The binder covers a surface of Streptomyces ribosomal protein L7/L12 made up of exposed strands, the loops beside them and the edges of nearby helices. It is a 121-residue nanobody, and the target sequence may represent a single domain. All structures and outcomes described here come from computation and have not been measured.

Target: MSDEESTDYYTLLCDDPSHEVMLVNCGPREMDVILAVRKVTGHSLWHSRVLARQAPVTLLGGLCAYRAQSAVAVLQSAGARAEWRQEPEPGEHTAPSH

Starting nanobody: QVQLVESGGGLVQPGGSLRLSCAASGIIFRLSRAGWYRQAPGKQRELVARSFVDDRTIYADSVKGRFTISRDNDKSTVYLQMNSLKPEDTAVYYCNIRQYGLAPGEARDSWGQGTQVTVSS

Structure prediction before any mutation:
């Protein structure tokens, strides 16, 4: 896979509106979700535990749609209920979730 | 507890350059969205440039090719390098930092107090 293909994909995604990822709840496998939160956010295990227990919580933002969908997929595979949506501008109404 | 310290504004001749800085504290900066807005007298505040968590950047059409946003995560600072300045760039420039991982209903956008940029004719 060439750097050009990665750059084109990244460039295309950068022109899209930015998106955010919400953890709605952890479901029955809290530890698996804490690890998933750590993986997708880059927080420490301790911060990831705090974030997971704050659900519903917006974990991430400023993402292209592809990256938001990927983060949701990781959280869902861990058993969580998670959604992604277009990120509002300051003062805007919240966009519908996916 | 979030504090934003803006600097680098001032008076400059057309064609000149300025570099704005916004140092943030009380946040996990590397996981925050950072941006610059500006507001000229009698006009609405407009987005100038934005640096996303995944390192994408976007610019207003009026500044593309002249302005560059960058960040230094080690210093928790976002910059705006402004080259080829025009009188039309005269405005108060505001730093915006958006945090994630906050409880529902908590304010996630923080704003600097603003720094004046004046491009004299």
């Amino acid at each position: 896979m060439s750097d050009e293909e990665s750059t084109d994909y990244y460039t295309l995604l950068c022109d899209d509106p930015s998106h955010e990822v919400m953890l709605v709840n952890c479901g029955p496998r809290e530890m698996d979700v804490i690890l998933a939160v750590r993986k997708v956010t880059g927080h420490s295990l301790w911060h990831s535990r705090v974030l997971a227990r704050q659900a519903p919580v917006t974990l991430l933002g400023g993402l292209c749609a592809y990256r938001a969908q990927s983060a949701v997929a990781v959280l869902q595979s861990a058993g969580a209920r998670a959604e992604w949506r277009q990120e509002p501008e300051p003062g805007e109404h919240t966009a519908p979730s996916h | 507890q979030v504090q934003l310290v803006e600097s680098g504004g001032g008076l400059v001749q057309p064609g000149g350059s300025l570099r704005l800085s916004c140092a943030a504290s009380g946040i996990i900066f590397r996981l925050s969205r950072a941006g610059w807005y500006r507001q000229a007298p009698g006009k609405q505040r407009e987005l100038v440039a934005r640096s996303f968590v995944d390192d994408r950047t976007i610019y207003a059409d009026s500044v593309k090719g002249r302005f560059t946003i960058s960040r230094d995560n080690d210093k928790s600072t976002v910059y705006l390098q402004m080259n080829s300045l025009k009188p039309e760039d005269t405005a108060v420039y505001y730093c915006n930092i958006r945090q994630y991982g906050l409880a529902p209903g908590e304010a996630r956008d923080s704003w600097g107090q603003g720094t004046q940029v004046t491009v004299s004719s």

Numbering is sequential along each chain, with no antibody scheme applied. Mutations are always in the binder, and the residues they touch are the target's. Each trial is made from and compared with the reference, the best design so far.

## Trial 1

D54Y+R56Y+R108H replaces three charged residues. In CDR2, D54 forms a salt bridge with target R67, while R56 hydrogen-bonds to the backbone of target C14 and G62. In CDR3, R108 pairs with target E20.

The combination is predicted to be severely damaging. No reliable binding pose emerges, so the loss cannot be traced to one mutation.

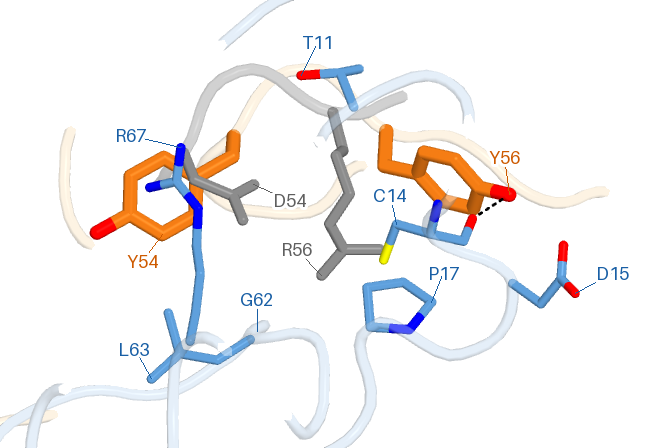
R56Y and D54Y near target C14, G62 and R67, with old side chains gray, new ones orange and target residues blue. Throughout, dashed lines are the polar contacts of just the one model drawn; the text follows the consensus of the predictions, so the two can differ.

## Trial 2

R33Y+F52Q+L102W alters all three CDRs. R33 forms a salt bridge with target E87, F52 rests on S18 and G62, and L102 grazes V57.

This set is predicted to be damaging. Y33 lies against target G62 and P90, Q52 hydrogen-bonds to S18, and W102 finds no steady partner. The new contacts may not make up for the lost charge pair.

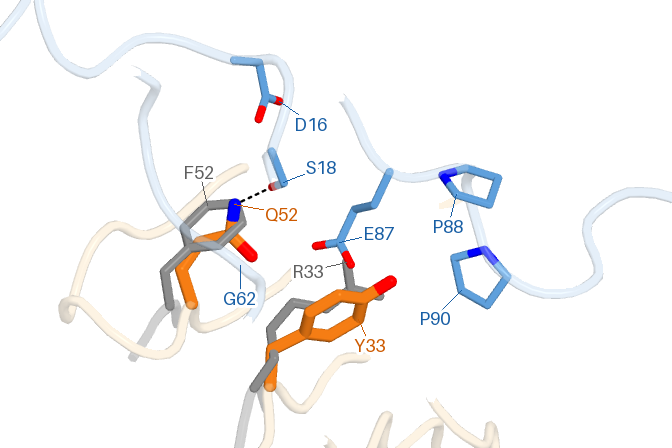
R33Y and F52Q with target S18, G62, E87 and P90.

## Trial 3

R30M+D54E+R56A changes R30, which has no lasting target contact, along with D54, the partner of target R67, and R56, which reaches C14, G62 and C64.

The predicted effect is damaging, and the binder's placement becomes uncertain. A longer acid or a shortened position 56 could disturb CDR2, but neither is isolated.

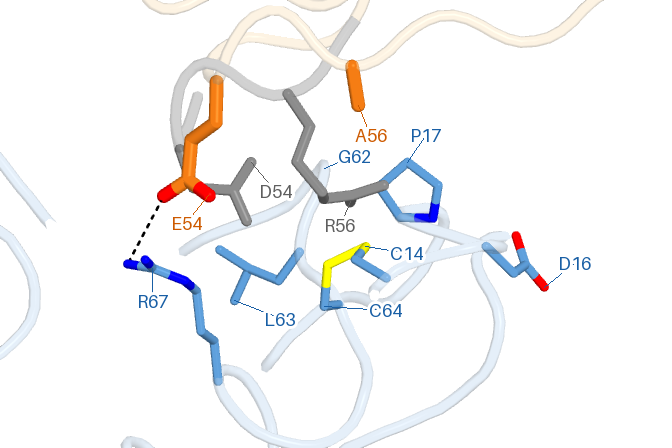
R56A and D54E beside target C14, G62, C64 and R67.

## Trial 4

In R50K+F52M+D55W, the original R50 pairs with target E89, F52 covers S18 and G62, and D55 makes no steady contact.

The mutations are predicted to be tolerated, with essentially no change. K50 keeps the salt bridge and M52 the packing, which suggests similar chemistry suffices, while W55 stays unengaged. Binder D54 loses its bridge to target R67, perhaps offset by a new backbone hydrogen bond from binder V53 to target G62.

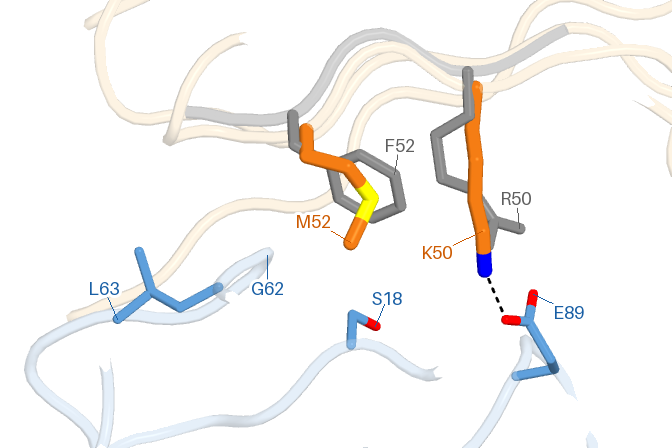
F52M and R50K with target S18, G62 and E89.

## Trial 5

R98K swaps a CDR3 arginine that lies against target E87, pairs with its charge and hydrogen-bonds to the P88 backbone.

Although conservative, it is predicted to be damaging. K98 forms salt bridges with target E20 and E87 but gives up the packing and backbone bond, and binder Y37 and D54 lose their links to target E89 and R67. Arginine's flat, branched guanidinium group probably supplies more than charge.

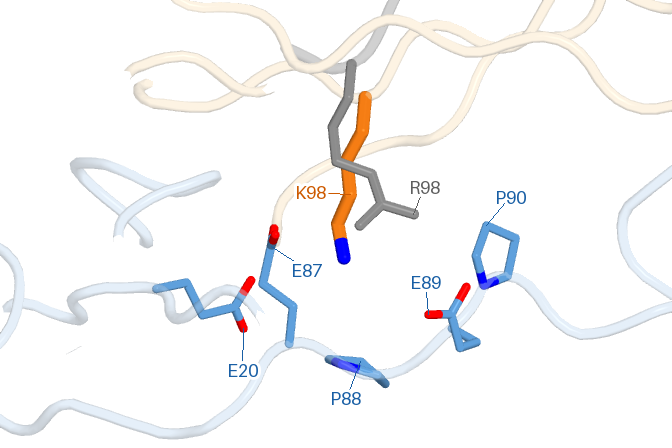
R98K among target E20, E87 and P88.

## Trial 6

F52W+G101R+L102G affects the F52 contact with target S18 and G62, the backbone hydrogen bond from G101 to target T58, and the light touch of L102 on V57.

Heavy damage is predicted, with no dependable pose. Arginine may crowd the close backbone approach that glycine allows, though the other mutations could contribute.

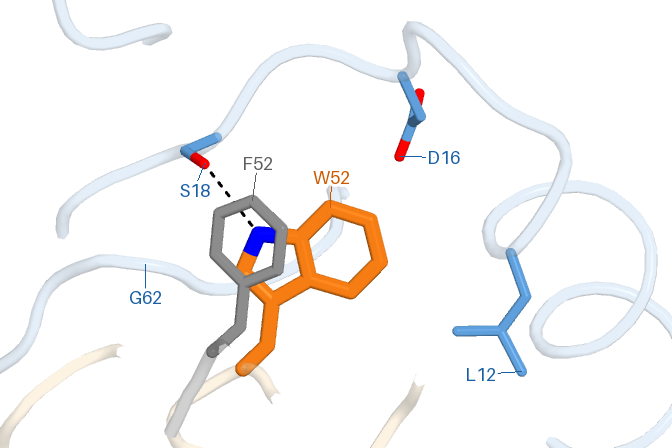
F52W near target S18 and G62.

## Trial 7

D54T+Y100N+D109L removes the D54 pairing with target R67 and replaces D109, which sits on P90. Y100 lies across target L60, G61 and E87, hydrogen-bonding to E87 and the G62 backbone.

These mutations are predicted to be strongly damaging, and the complex cannot be placed with confidence. Losing the central aromatic ring is a plausible cause, since asparagine covers much less surface.

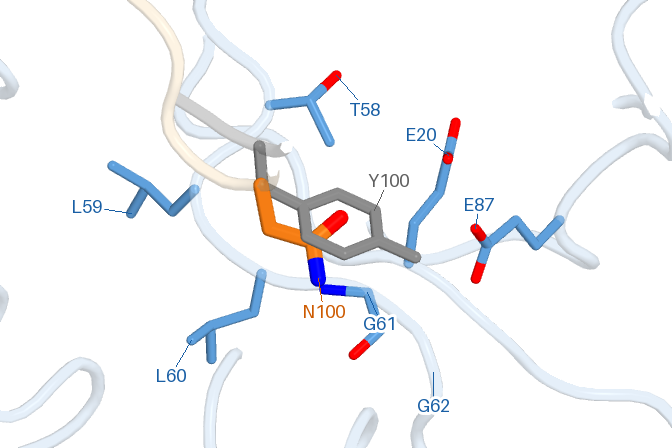
Y100N, laid onto the reference pose, with target L60, G61, G62 and E87.

## Trial 8

F52P+D55G+R108Q replaces F52, on target S18 and G62, the unengaged D55, and R108, which pairs with target E20 but sits near the like charge of R85.

The set is predicted to be tolerated, leaving the reference unchanged. P52 meets target P17 and G62, G55 brushes C14 and P17, and Q108 loses contact. Binder G105 gains backbone bonds to target P56 and T58. The E20 salt bridge thus appears dispensable in this setting.

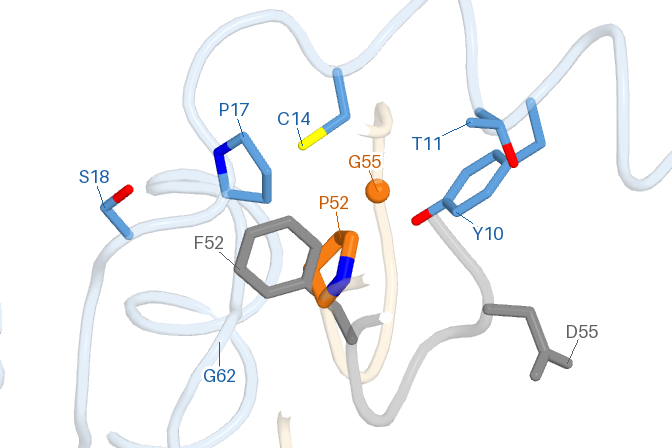
F52P and D55G near target C14, P17 and G62.

## Trial 9

L31Y changes a CDR1 leucine that only skims target T41 and H43.

The mutation is predicted to be advantageous and is carried into the reference. Y31 packs against target H43, probably because a longer, flat side chain reaches the histidine ring better.

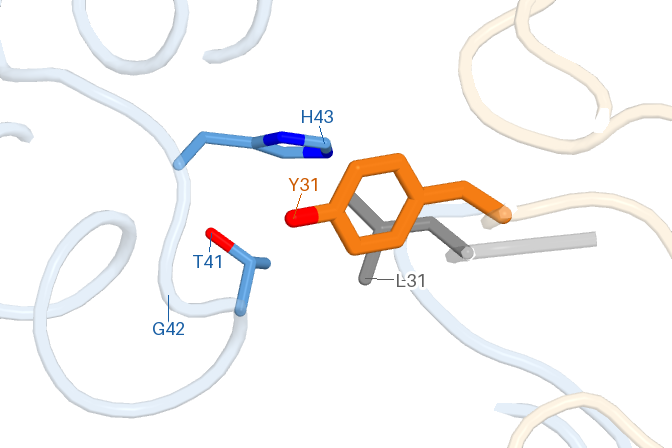
L31Y beside target T41, G42 and H43.

## Trial 10

R98P+Y100D+L102V acts within CDR3, where R98 engages target E87 and P88, Y100 covers L60, G61 and E87, and L102 brushes V57 and T58.

The prediction is severely damaging, with no credible pose. Removing a positive charge and adding a negative one near target E87 is likely unfavorable, and proline may also distort the loop.

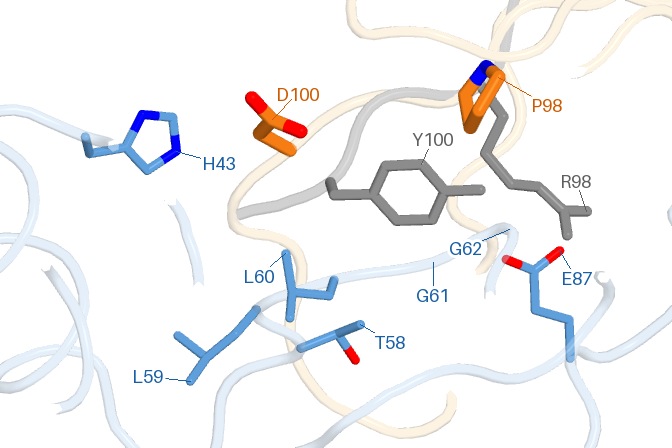
Y100D and R98P with target L60, G61 and E87.

## Trial 11

F52H replaces a ring that, in the current reference, rests on target P17 and G62.

This exchange is predicted to be damaging. H52 retains only the G62 contact, suggesting that the smaller, more polar ring covers the proline poorly.

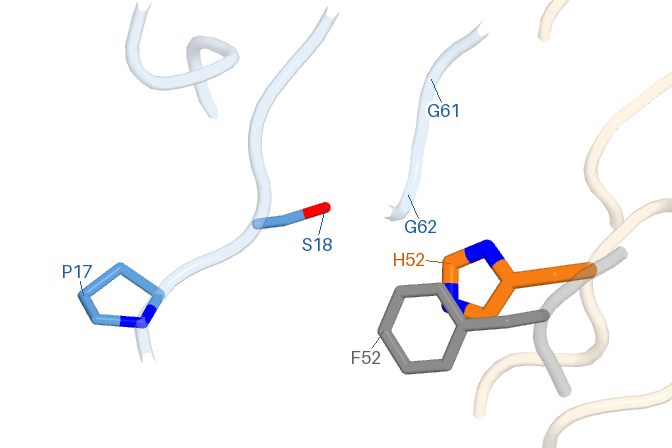
F52H near target P17 and G62.

## Trial 12

Y100T+P104W+R108H alters Y100, on target L60, G61 and E87, together with P104, on P56, and R108, paired with E20.

A damaging effect is predicted, and the pose shifts. T100 touches target T58, L59 and L60, W104 reaches M22 and P56, and H108 is unengaged. Binder Y31 gains contacts, but Y37, D54 and R98 lose polar ones. Tyrosine at 100 may help hold the original alignment.

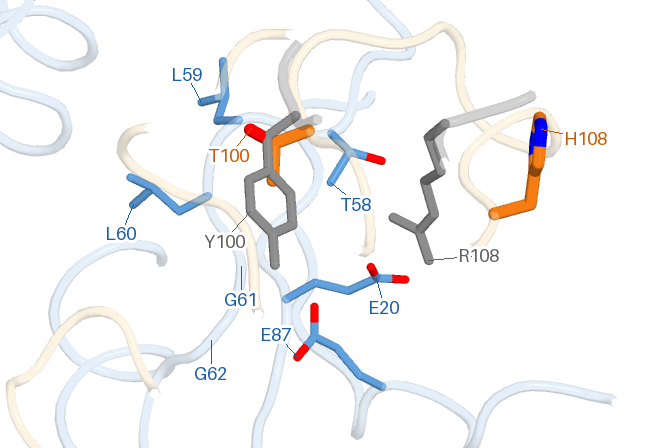
Y100T and R108H with target E20, T58, L60 and E87.

## Trial 13

F52T places a small, branched residue where phenylalanine meets target P17 and G62.

It is predicted to be damaging. T52 touches only G62, and added contacts from binder D54 to target L63, C64 and R67 apparently do not compensate for the reduced cover of P17.

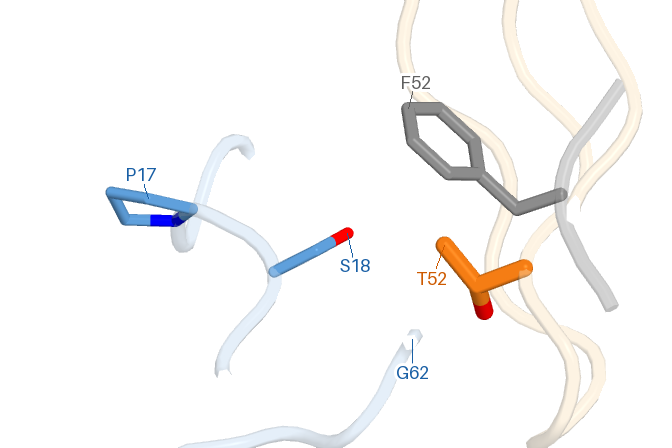
F52T beside target P17 and G62.

## Trial 14

L102M changes a residue in marginal contact with target V57 and T58.

The substitution is predicted to be damaging. M102 still grazes V57, while binder Y100 loses its packing on target E87 and binder Y94 picks up target P96. The contacts at 102 offer no clear explanation.

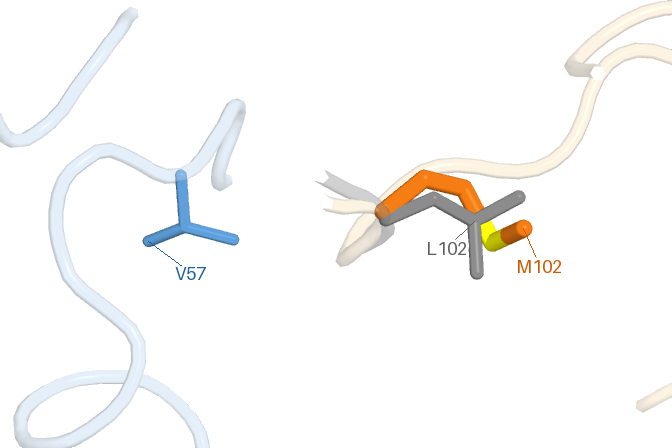
L102M next to target V57.

## Trial 15

F52T+V53P+R56S reshapes CDR2. F52 sits on target P17 and G62, and V53 has no steady contact. R56 bonds to the target C14 backbone and touches P17, but lies close to the positive R67.

The combination is predicted to be highly advantageous and becomes the reference. T52, S56 and binder I58 all pack against target P17, and P53 grazes G61. Since F52T alone is damaging, the gain depends on V53P, R56S or both. Proline may stiffen the loop, and serine may relieve repulsion from R67.

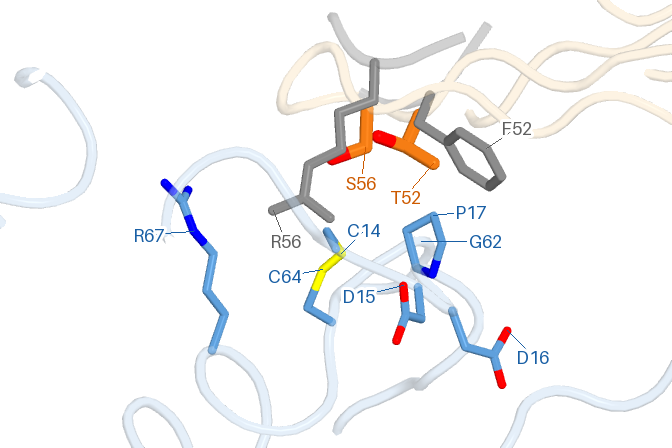
R56S and F52T with target C14, P17, G62 and R67.

## Trial 16

Y31F+L102M+P104G replaces Y31, which packs on target H43 and hydrogen-bonds to the G42 backbone. L102 lightly touches target Q54 and V57, and P104 skims Q54 and P56.

Together they are predicted to be advantageous and are retained. F31 covers target G42 and H43, so the hydroxyl seems unnecessary. M102 remains marginal and G104 has no steady contact, but binder G105 gains backbone hydrogen bonds to target T58, possibly through added flexibility. Binder Y37 and R108 lose their links to target E89 and E20. No single mutation can be credited.

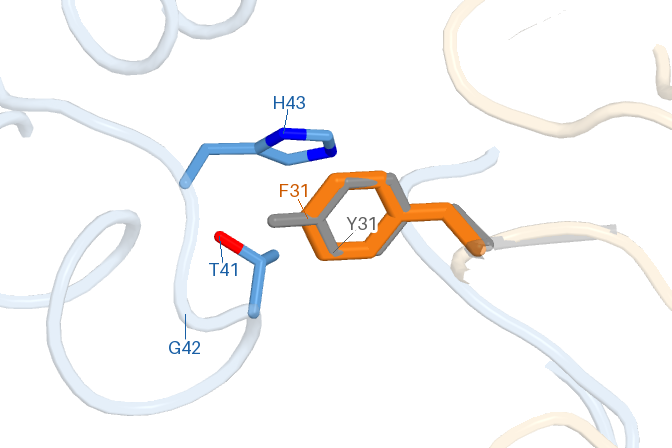
Y31F with target T41, G42 and H43.

## What the target favors

The best design carries L31F+F52T+V53P+R56S+L102M+P104G. It is predicted to be far better than the start, with a confidently modelled interface.

Final nanobody: QVQLVESGGGLVQPGGSLRLSCAASGIIFRFSRAGWYRQAPGKQRELVARSTPDDSTIYADSVKGRFTISRDNDKSTVYLQMNSLKPEDTAVYYCNIRQYGMAGGEARDSWGQGTQVTVSS

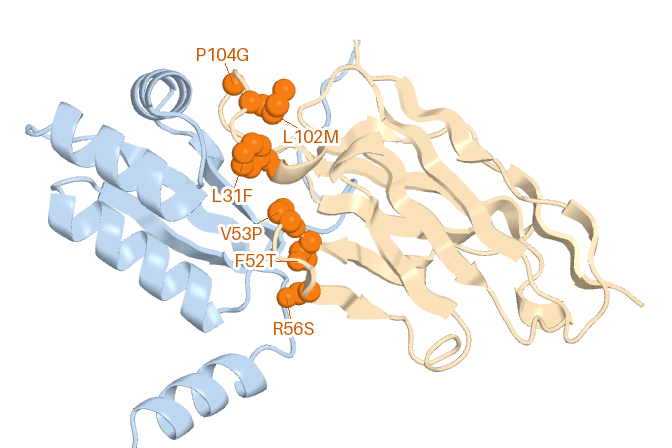
The final complex, with the target pale blue, the binder pale orange and side chains that differ from the start as orange spheres.

The predictions favor positive binder residues facing the target's acidic loop: R33 and R98 at E87, and arginine or lysine at 50 for E89. Binder Y100 spans target L60, G61 and E87, while G101 and G105 make backbone bonds to T58. Binder Y37, D109 and W111 rest on target P90.

At the edges, the predictions favor an aromatic residue at binder position 31 against target H43, and a CDR2 that covers target P17, achieved here by T52 and S56 alongside P53, with D54 still paired to target R67. The salt bridge from binder R108 appears optional.

They disfavor lysine at 98 and isolated changes at 52 that lose contact with target P17. Replacements of Y100 or D54 also fare poorly, though only combinations were tried. Context matters, since F52T and L102M are each predicted to be damaging alone, yet both belong to the best design.